# Two helices on a truncated hemoglobin

A tyrosine on the target lies where the two helices of a 66-residue minibinder come together, and both helices touch it. The target is a group 1 truncated hemoglobin from Halobacteria.

Target sequence: MASQSIFERIGGRDAVDAVVSDFYDRVLDDPVLEPYFEATDMDQLRSHQAQFISAVAGGPVDYDGDDMQTAHEGMGITEDAFANVATHLEAALRENGVPDDDVEAILTEVAAMEDDIVEA

Starting binder: PMPPAVVLADFIFRILNVMFRVLRERSAARGTPEEVEESDRILRELAQEAYEAIYRRLAERRRRRQ

This is the structural model for those sequences.
């Protein structure tokens, strides 16, 4: 009872998979975000995906996004796009049973990254 | 510089990285070293799967539009 892993608290690997799936459904159906996806070059996306996987090889904690801060000057992520993505993540977390304390911790850190993404 | 089309994918990956980092850190506050290492391995696997899933979702979305 006192030993409560992240997976027990949020419903296990399946719950995390459900959050990610729900999040992607919400994002891909959002008309504010869809123009970004319509322009995606799939070969470039695959190459970039490989770069991300390499960058997080030490784990999610080790990737702080410093490279992305320099790049965001040309990114075109608006405050509206940021807010919509964050709202979709919140909804996905809450709808899939993630406890309020965990949701709040995640959203606090997401809000902190906005200055790095949008300030350009 | 990165093309605009890939930029949102990067942002989504960074958002998910934050989620996985927070979940890992909150798990680490509770577990034995062995439990923490297992959680870290699983979260790392889930993060990598999430990066691949966006590609598959976009590819499937485009296929349905044809």
């Amino acid at each position: 009872m006192a030993s409560q892993s992240i997976f027990e608290r949020i419903g296990g690997r399946d719950a995390v998979d459900a959050v990610v799936s729900d999040f992607y459904d919400r994002v891909l159906d959002d008309p504010v975000l869809e123009p970004y996806f319509e322009a995606t070059d799939m070969d470039q996306l695959r190459s970039h995906q490989a770069q991300f996987i390499s960058a997080v090889a030490g784990g999610p904690v080790d990737y702080d996004g410093d490279d992305m801060q320099t790049a965001h000057e040309g990114m075109g992520i608006t405050e509206d796009a940021f807010a919509n993505v964050a709202t979709h993540l919140e909804a996905a977390l809450r709808e899939n049973g993630v406890p309020d304390d965990d949701v709040e911790a995640i959203l606090t850190e997401v809000a902190a990254m906005e200055d790095d993404i949008v300030e350009a | 510089p990165m093309p605009p089309a890939v930029v949102l994918a990067d942002f989504i990956f960074r958002i998910l990285n934050v989620m996985f980092r927070v979940l890992r850190e909150r798990s680490a506050a509770r577990g034995t070293p062995e439990e923490v290492e297992e959680s870290d391995r699983i979260l790392r696997e889930l993060a990598q799967e999430a990066y691949e899933a966006i590609y598959r979702r976009l590819a499937e979305r485009r296929r349905r539009r044809q």

That tyrosine, Y24, belongs to a long hydrophobic surface edged with charged residues. Each design mutates the parent sequence, meaning the best binder so far. Every structure and binding outcome here is computed, not measured.

## Design 1: F20R + S39G

In binder helix 1, F20 rests on target V16; in helix 2, S39 grazes target I6 and F7. This pair is predicted to disfavor binding. R20 finds no steady partner, suggesting that a charge suits this nonpolar spot poorly. Glycine may also loosen helix 2.

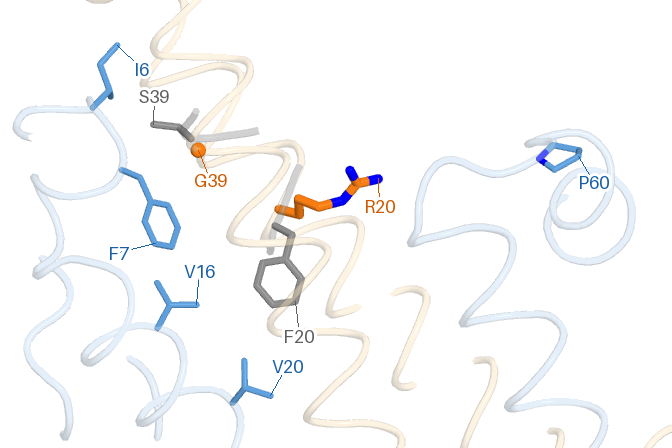
F20R + S39G near target I6, F7 and V16, with old side chains gray, new ones orange and target residues blue. Throughout, dashed lines are the polar contacts of just the one model drawn; only those that persist from model to model count as bonds in the text.

## Design 2: Y55L + R62E

Binder Y55 touches target M42, L45 and R46, hydrogen-bonding to the last. Binder R62 bonds to the target backbone at F37 and T40. The predicted outcome is a gain in binding, and this becomes the parent sequence. In a shifted pose, L55 keeps the same neighbors while E62 only brushes target M42, so those hydrogen bonds seem dispensable.

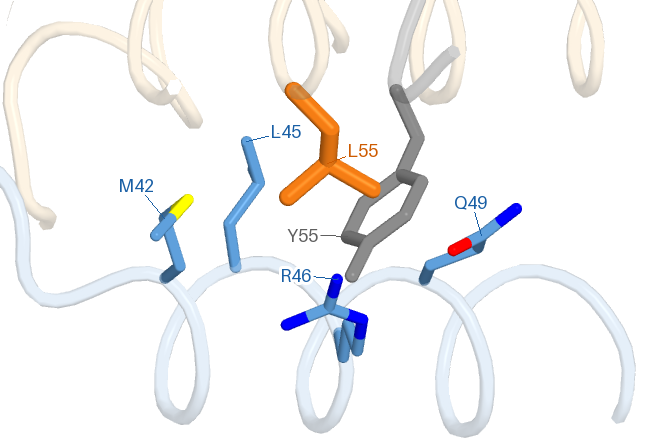
Y55L beside target M42, L45, R46 and Q49.

## Design 3: F11I + L23K

Binder F11 nestles among target I77, F82, V85 and I117, and binder L23 meets target F7, I10 and I106. Judged against the parent sequence, the pair greatly diminishes predicted binding. No reliable placement emerges, so contacts cannot explain it. Isoleucine may underfill the pocket, and lysine may bury a charge.

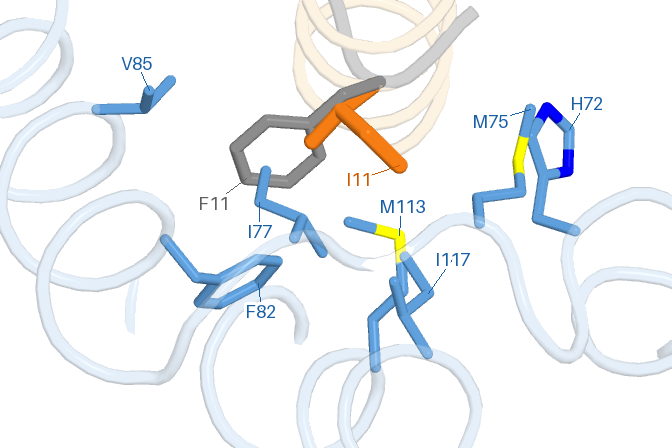
F11I with target I77, F82, V85 and I117.

## Design 4: V22Y + S27W

Here binder V22 lies against target A105, I106 and E109, and binder S27 against target I6. Modelled binding is sharply diminished by the mutations. Y22 hydrogen-bonds to target D102 and W27 reaches target F7, but the binder shifts and its I15 leaves target F23. The rings together may be too bulky.

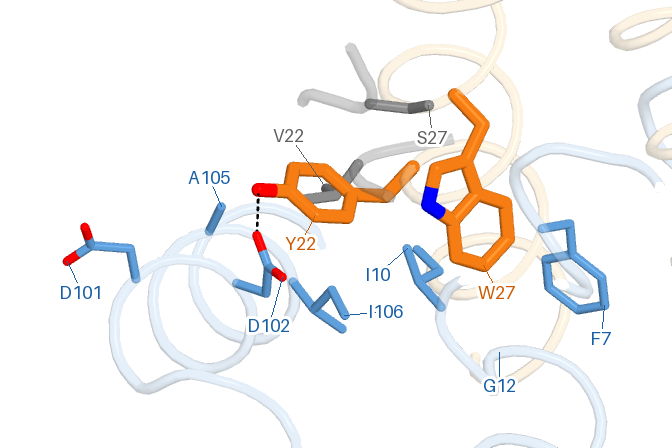
V22Y + S27W near target F7, D102, A105 and I106.

## Design 5: I54N + A59L

Binder I54 contacts target F37 and L45, while binder A59 skims target M42. Think of this pair as a predicted downgrade. N54 lies on target Y24 and L59 settles on M42. That added packing probably cannot repay placing a polar amide on a hydrophobic surface.

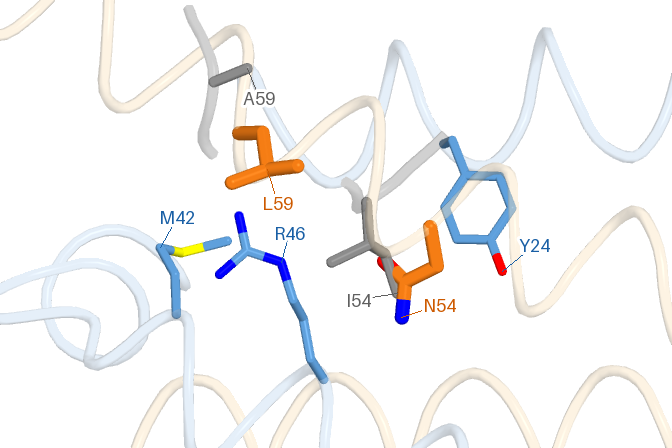
I54N + A59L near target Y24, M42 and R46, with the old binder laid onto the new pose.

## Design 6: L8Q + S39D

Binder L8 sits among target V27, Y36 and F37, and binder S39 touches target I6. The mutant is a weaker predicted hit than the parent sequence. Q8 retains only Y36, D39 meets target F7, and the shifted binder loses the backbone hydrogen bond from its A5 to Y36. Both replacements may be too polar for their surroundings.

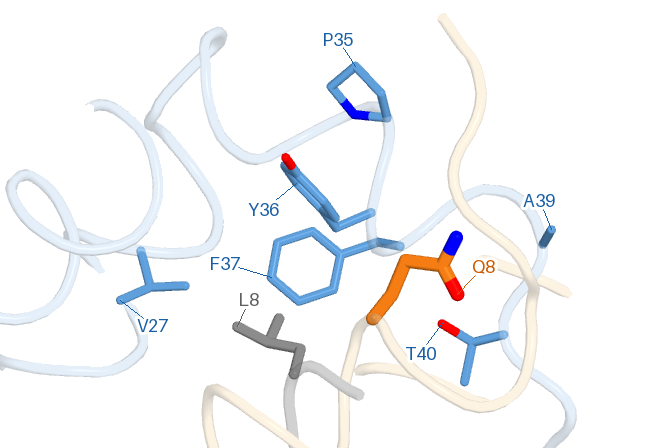
L8Q beside target V27, Y36 and F37.

## Design 7: V7L + F11R

Binder V7 touches target Y36, M75 and I77, next to the pocket holding binder F11. Taken together, the mutations appear to disfavor binding in the model. The pose moves, L7 meets target G76 and I77, and R11 lacks the ring's contacts with target F82 and V85. Arginine is probably a poor match for this oily pocket.

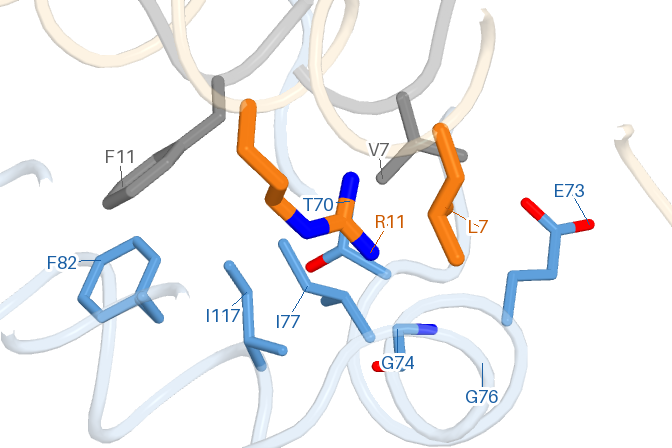
V7L + F11R near target G76, I77, F82 and I117.

## Design 8: N17M + S27F

Binder N17 has no steady partner, and binder S27 touches target I6. The outcome is no real change in predicted binding, so the parent sequence stays. M17 reaches target F52 and Y63, and F27 covers target S5 and I6. Packing lost elsewhere, at target F23, Y24 and V27, may cancel these gains.

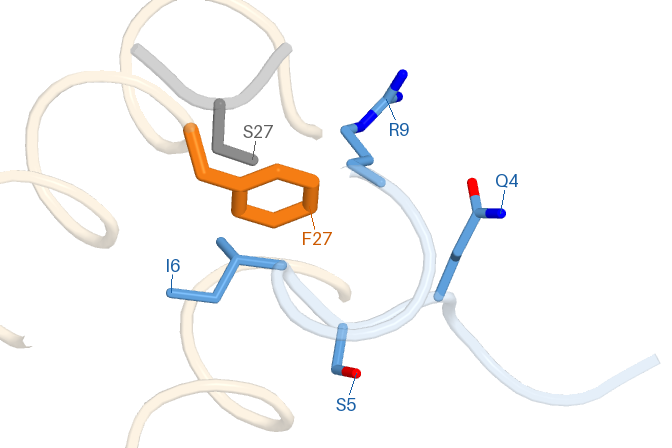
S27F beside target S5, I6 and R9.

## Design 9: P3N + F20Q

P3, in the binder's opening loop, touches target Q44, while binder F20 lies on target F7 and V16. Against the parent sequence, the pair confers much poorer predicted binding. In the shifted pose, N3 bonds to the target backbone at A39 and D41, but Q20 holds nothing steadily. As with F20R, losing the ring is a plausible cost.

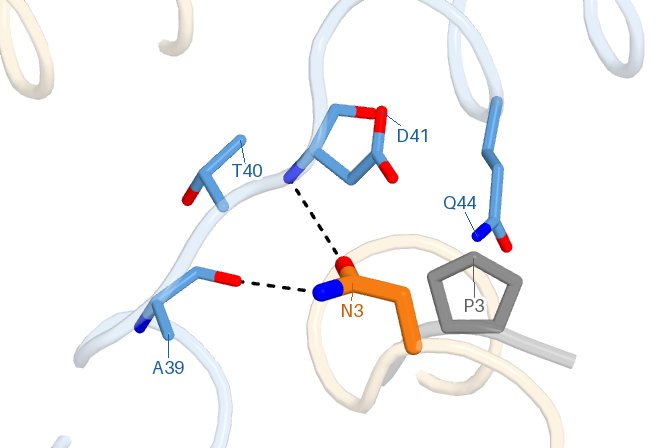
P3N near target A39, T40, D41 and Q44.

## Design 10: S27L + I54L

Here binder S27 starts on target I6, and binder I54 on target F37 and L45. Predicted binding is enhanced, and both mutations are carried forward. The binder resettles with L27 across target I6 and F7, and L54 on target Y24. Leucine may offer hydrophobic cover without a ring's bulk at 27 or an amide's polarity at 54, though the contributions cannot be separated.

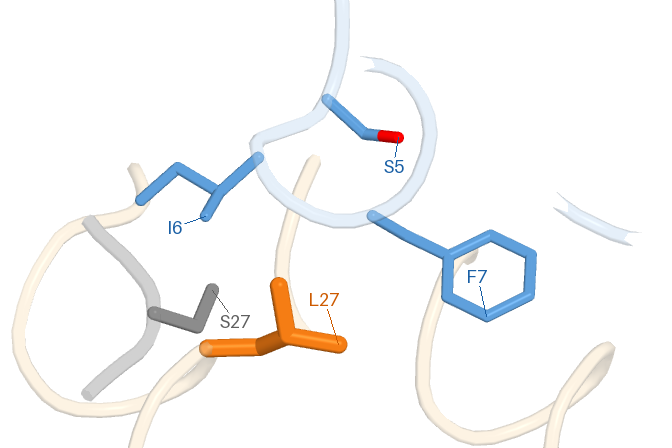
S27L beside target S5, I6 and F7.

## Design 11: L8E + N17Q

Binder L8 leans on target Y36 and F37, and binder N17 now touches target F52 and P60. The pair amounts to a downgrade in computed binding. Q17 keeps F52, but E8 makes only glancing contact, and the shifted binder loses its backbone bond to Y36. This echoes L8Q, suggesting that position 8 needs a nonpolar side chain.

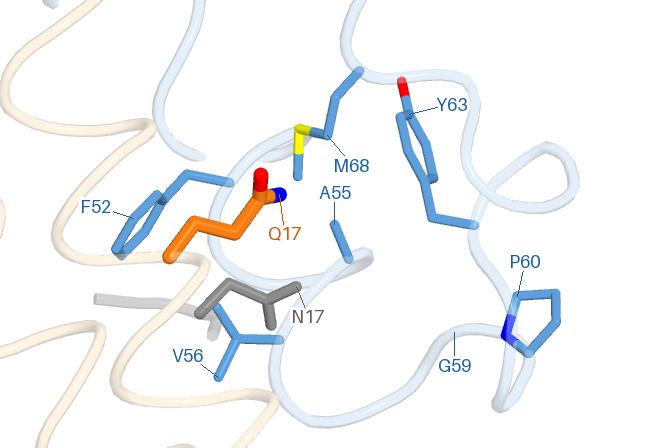
N17Q near target F52, A55 and P60.

## Design 12: L23Q + R57Y

Binder L23 touches target I106. Binder R57 lies along target Y24 and L28, hydrogen-bonds to S21 and forms a salt bridge with D25. This design is a far weaker predicted hit. Q23 moves to target S5, I6 and F7, while Y57 keeps its neighbors except D25. Losing the salt bridge and the leucine packing may both matter.

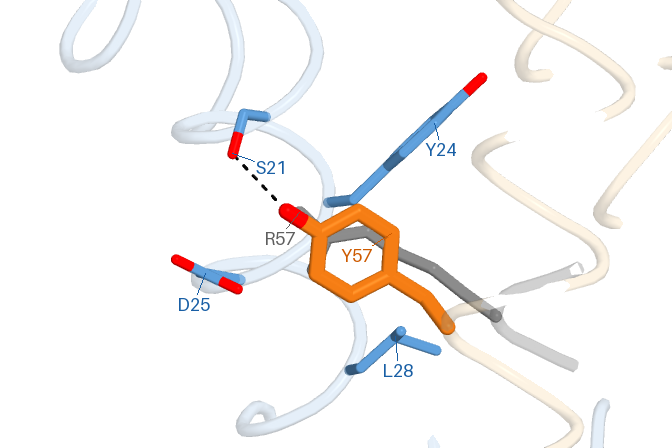
R57Y beside target S21, Y24, D25 and L28.

## Design 13: L8M + V36A

Binder L8 contacts target Y36 and F37, whereas binder V36 has no lasting target contact. Together, the mutations are predicted to favor binding, and they enter the parent sequence. M8 keeps both rings and also reaches target I77, while A36 stays off the interface. Methionine's flexible, nonpolar reach is a plausible reason, but an indirect effect of alanine remains possible.

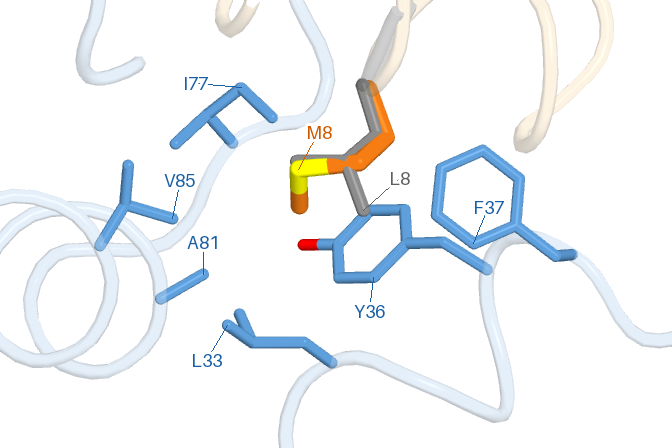
L8M among target Y36, F37 and I77.

## Design 14: V18A + E49R

Binder V18 touches target E109, and binder E49 sits near the like charge of target D17. The computed outcome is a loss of binding. R49 pairs with D17 and A18 still touches E109, so local contacts explain little. Alanine's smaller surface may contribute, as may contacts lost farther off at target H48 and I77.

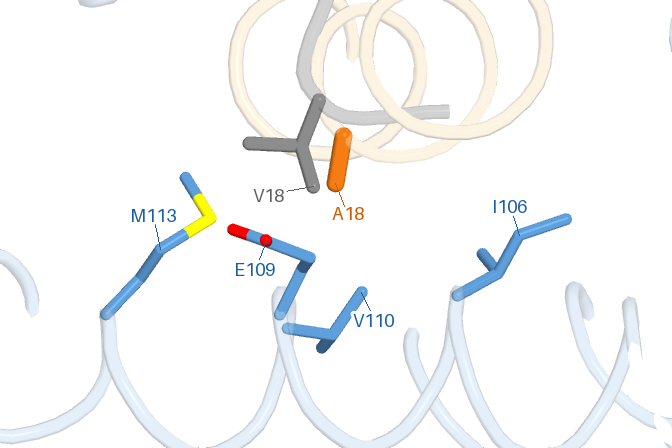
V18A near target I106, E109, V110 and M113.

## Design 15: F13N + R65H

Binder F13 rests on target Q49 and F52, and binder R65 bonds to the backbone of target E38. Relative to the parent sequence, the pair confers no real change in predicted binding and is not kept. H65 loses steady contact, while N13 retains F52 and hydrogen-bonds to Q49, perhaps compensating for the missing ring.

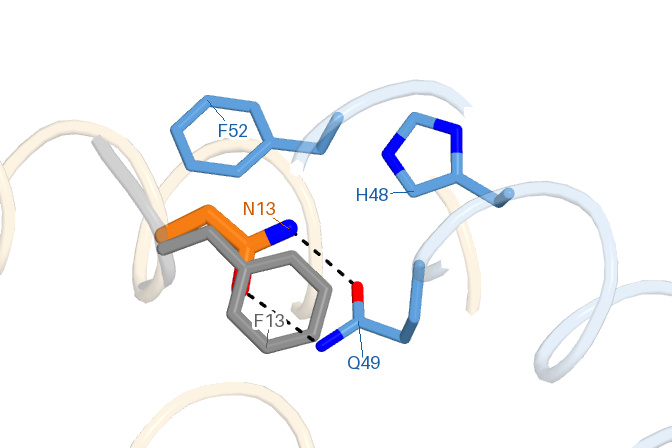
F13N beside target H48, Q49 and F52.

## Design 16: F11Y + R57S

Here binder F11 contacts target I77, F82, V85, M113 and I117, and binder R57 pairs with target D25. Modelled binding is diminished by the mutations. Y11 keeps only F82 and I117, and S57 scarcely reaches target Y24 and L28. The pocket may resist a hydroxyl, and serine cannot replace the salt bridge.

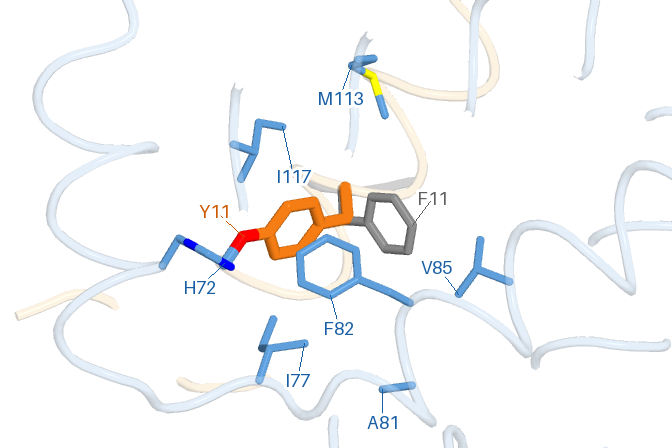
F11Y among target I77, F82, V85, M113 and I117.

## Design 17: R30L + E45K

Binder R30 touches target I6, and binder E45 forms a salt bridge with target R13. Think of the pair as neutral for predicted binding; the parent sequence stands. L30 contacts target I6 and R9, while K45 merely grazes R13. Added packing may offset the lost bridge.

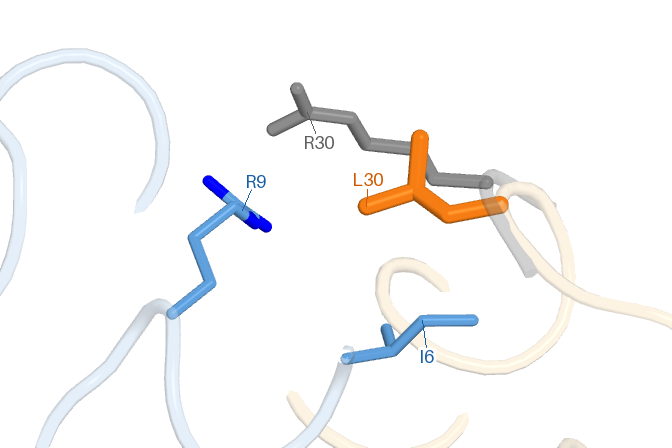
R30L beside target I6 and R9.

## Design 18: V6I + L46E

Binder V6 meets target L45 and H48, and binder L46 meets target R13 and V16. The mutant is a comparable predicted hit and is not adopted. The isoleucine adds target Q44. The glutamate pairs with R13 but approaches target D17, so attraction and repulsion may balance.

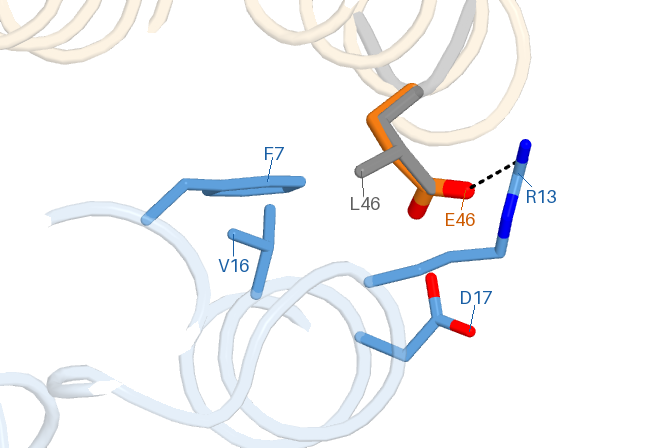
L46E near target R13, V16 and D17.

## Design 19: R30Y + R57Y

Binder R30 lies on target I6, and binder R57 engages target S21, Y24, D25 and L28. Taken as a pair, the tyrosines are predicted to disfavor binding. Y30 moves to target R9, and Y57 again lacks the bridge to D25, a likely cost shared by every replacement of R57.

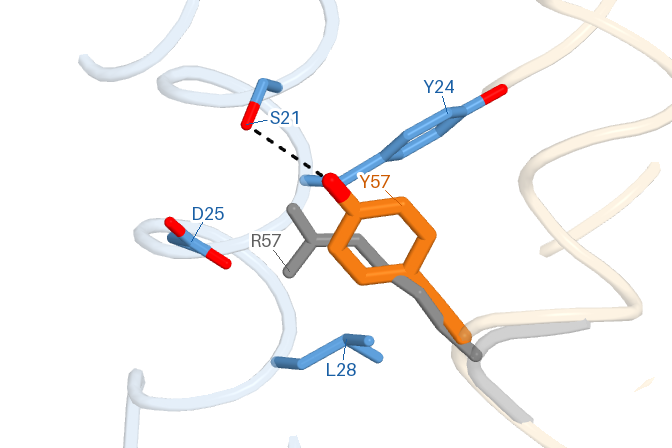
R57Y with target S21, Y24, D25 and L28.

## What this target asks of a binder

The best overall is design 13, which carries L8M + S27L + V36A + I54L + Y55L + R62E and is predicted to bind far better than the start.

Final binder: PMPPAVVMADFIFRILNVMFRVLRERLAARGTPEEAEESDRILRELAQEAYEALLRRLAERERRRQ

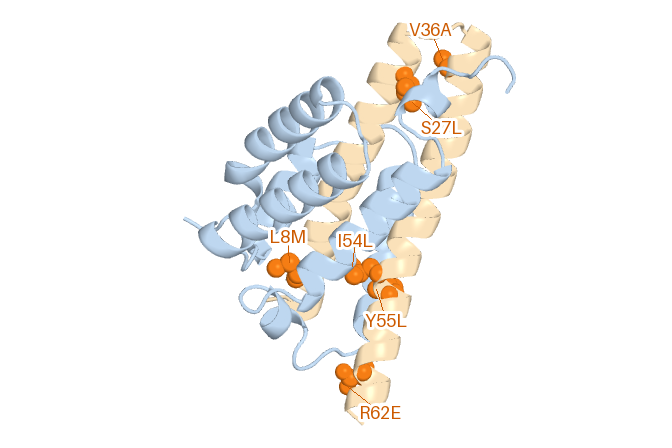
The final complex, with the target pale blue, the binder pale orange and side chains that differ from the start as orange spheres.

Because the mutations come in pairs, preferences at single positions are inferences. On binder helix 1, the predictions favor a continuous hydrophobic face. Methionine at 8 spans target Y36, F37 and I77, and phenylalanine at 11 fills the pocket around target F82. Phenylalanine at 20 covers target V16, while leucines at 23 and 27 meet target I106 and the I6/F7 patch, respectively.

On binder helix 2, they favor leucine at 54 against target Y24, leucine at 55 against target L45 and R46, and arginine at 57, lying across Y24 to pair with target D25. Binder positions 6, 13, 45, 46 and 65 seem more tolerant.

The predictions argue against polar or charged side chains at binder positions 8, 20, 23 and 54, against replacing F11 or R57, and against large rings at 22 and 27 together. They favor preserving the hydrophobic face over trading it for new hydrogen bonds or salt bridges.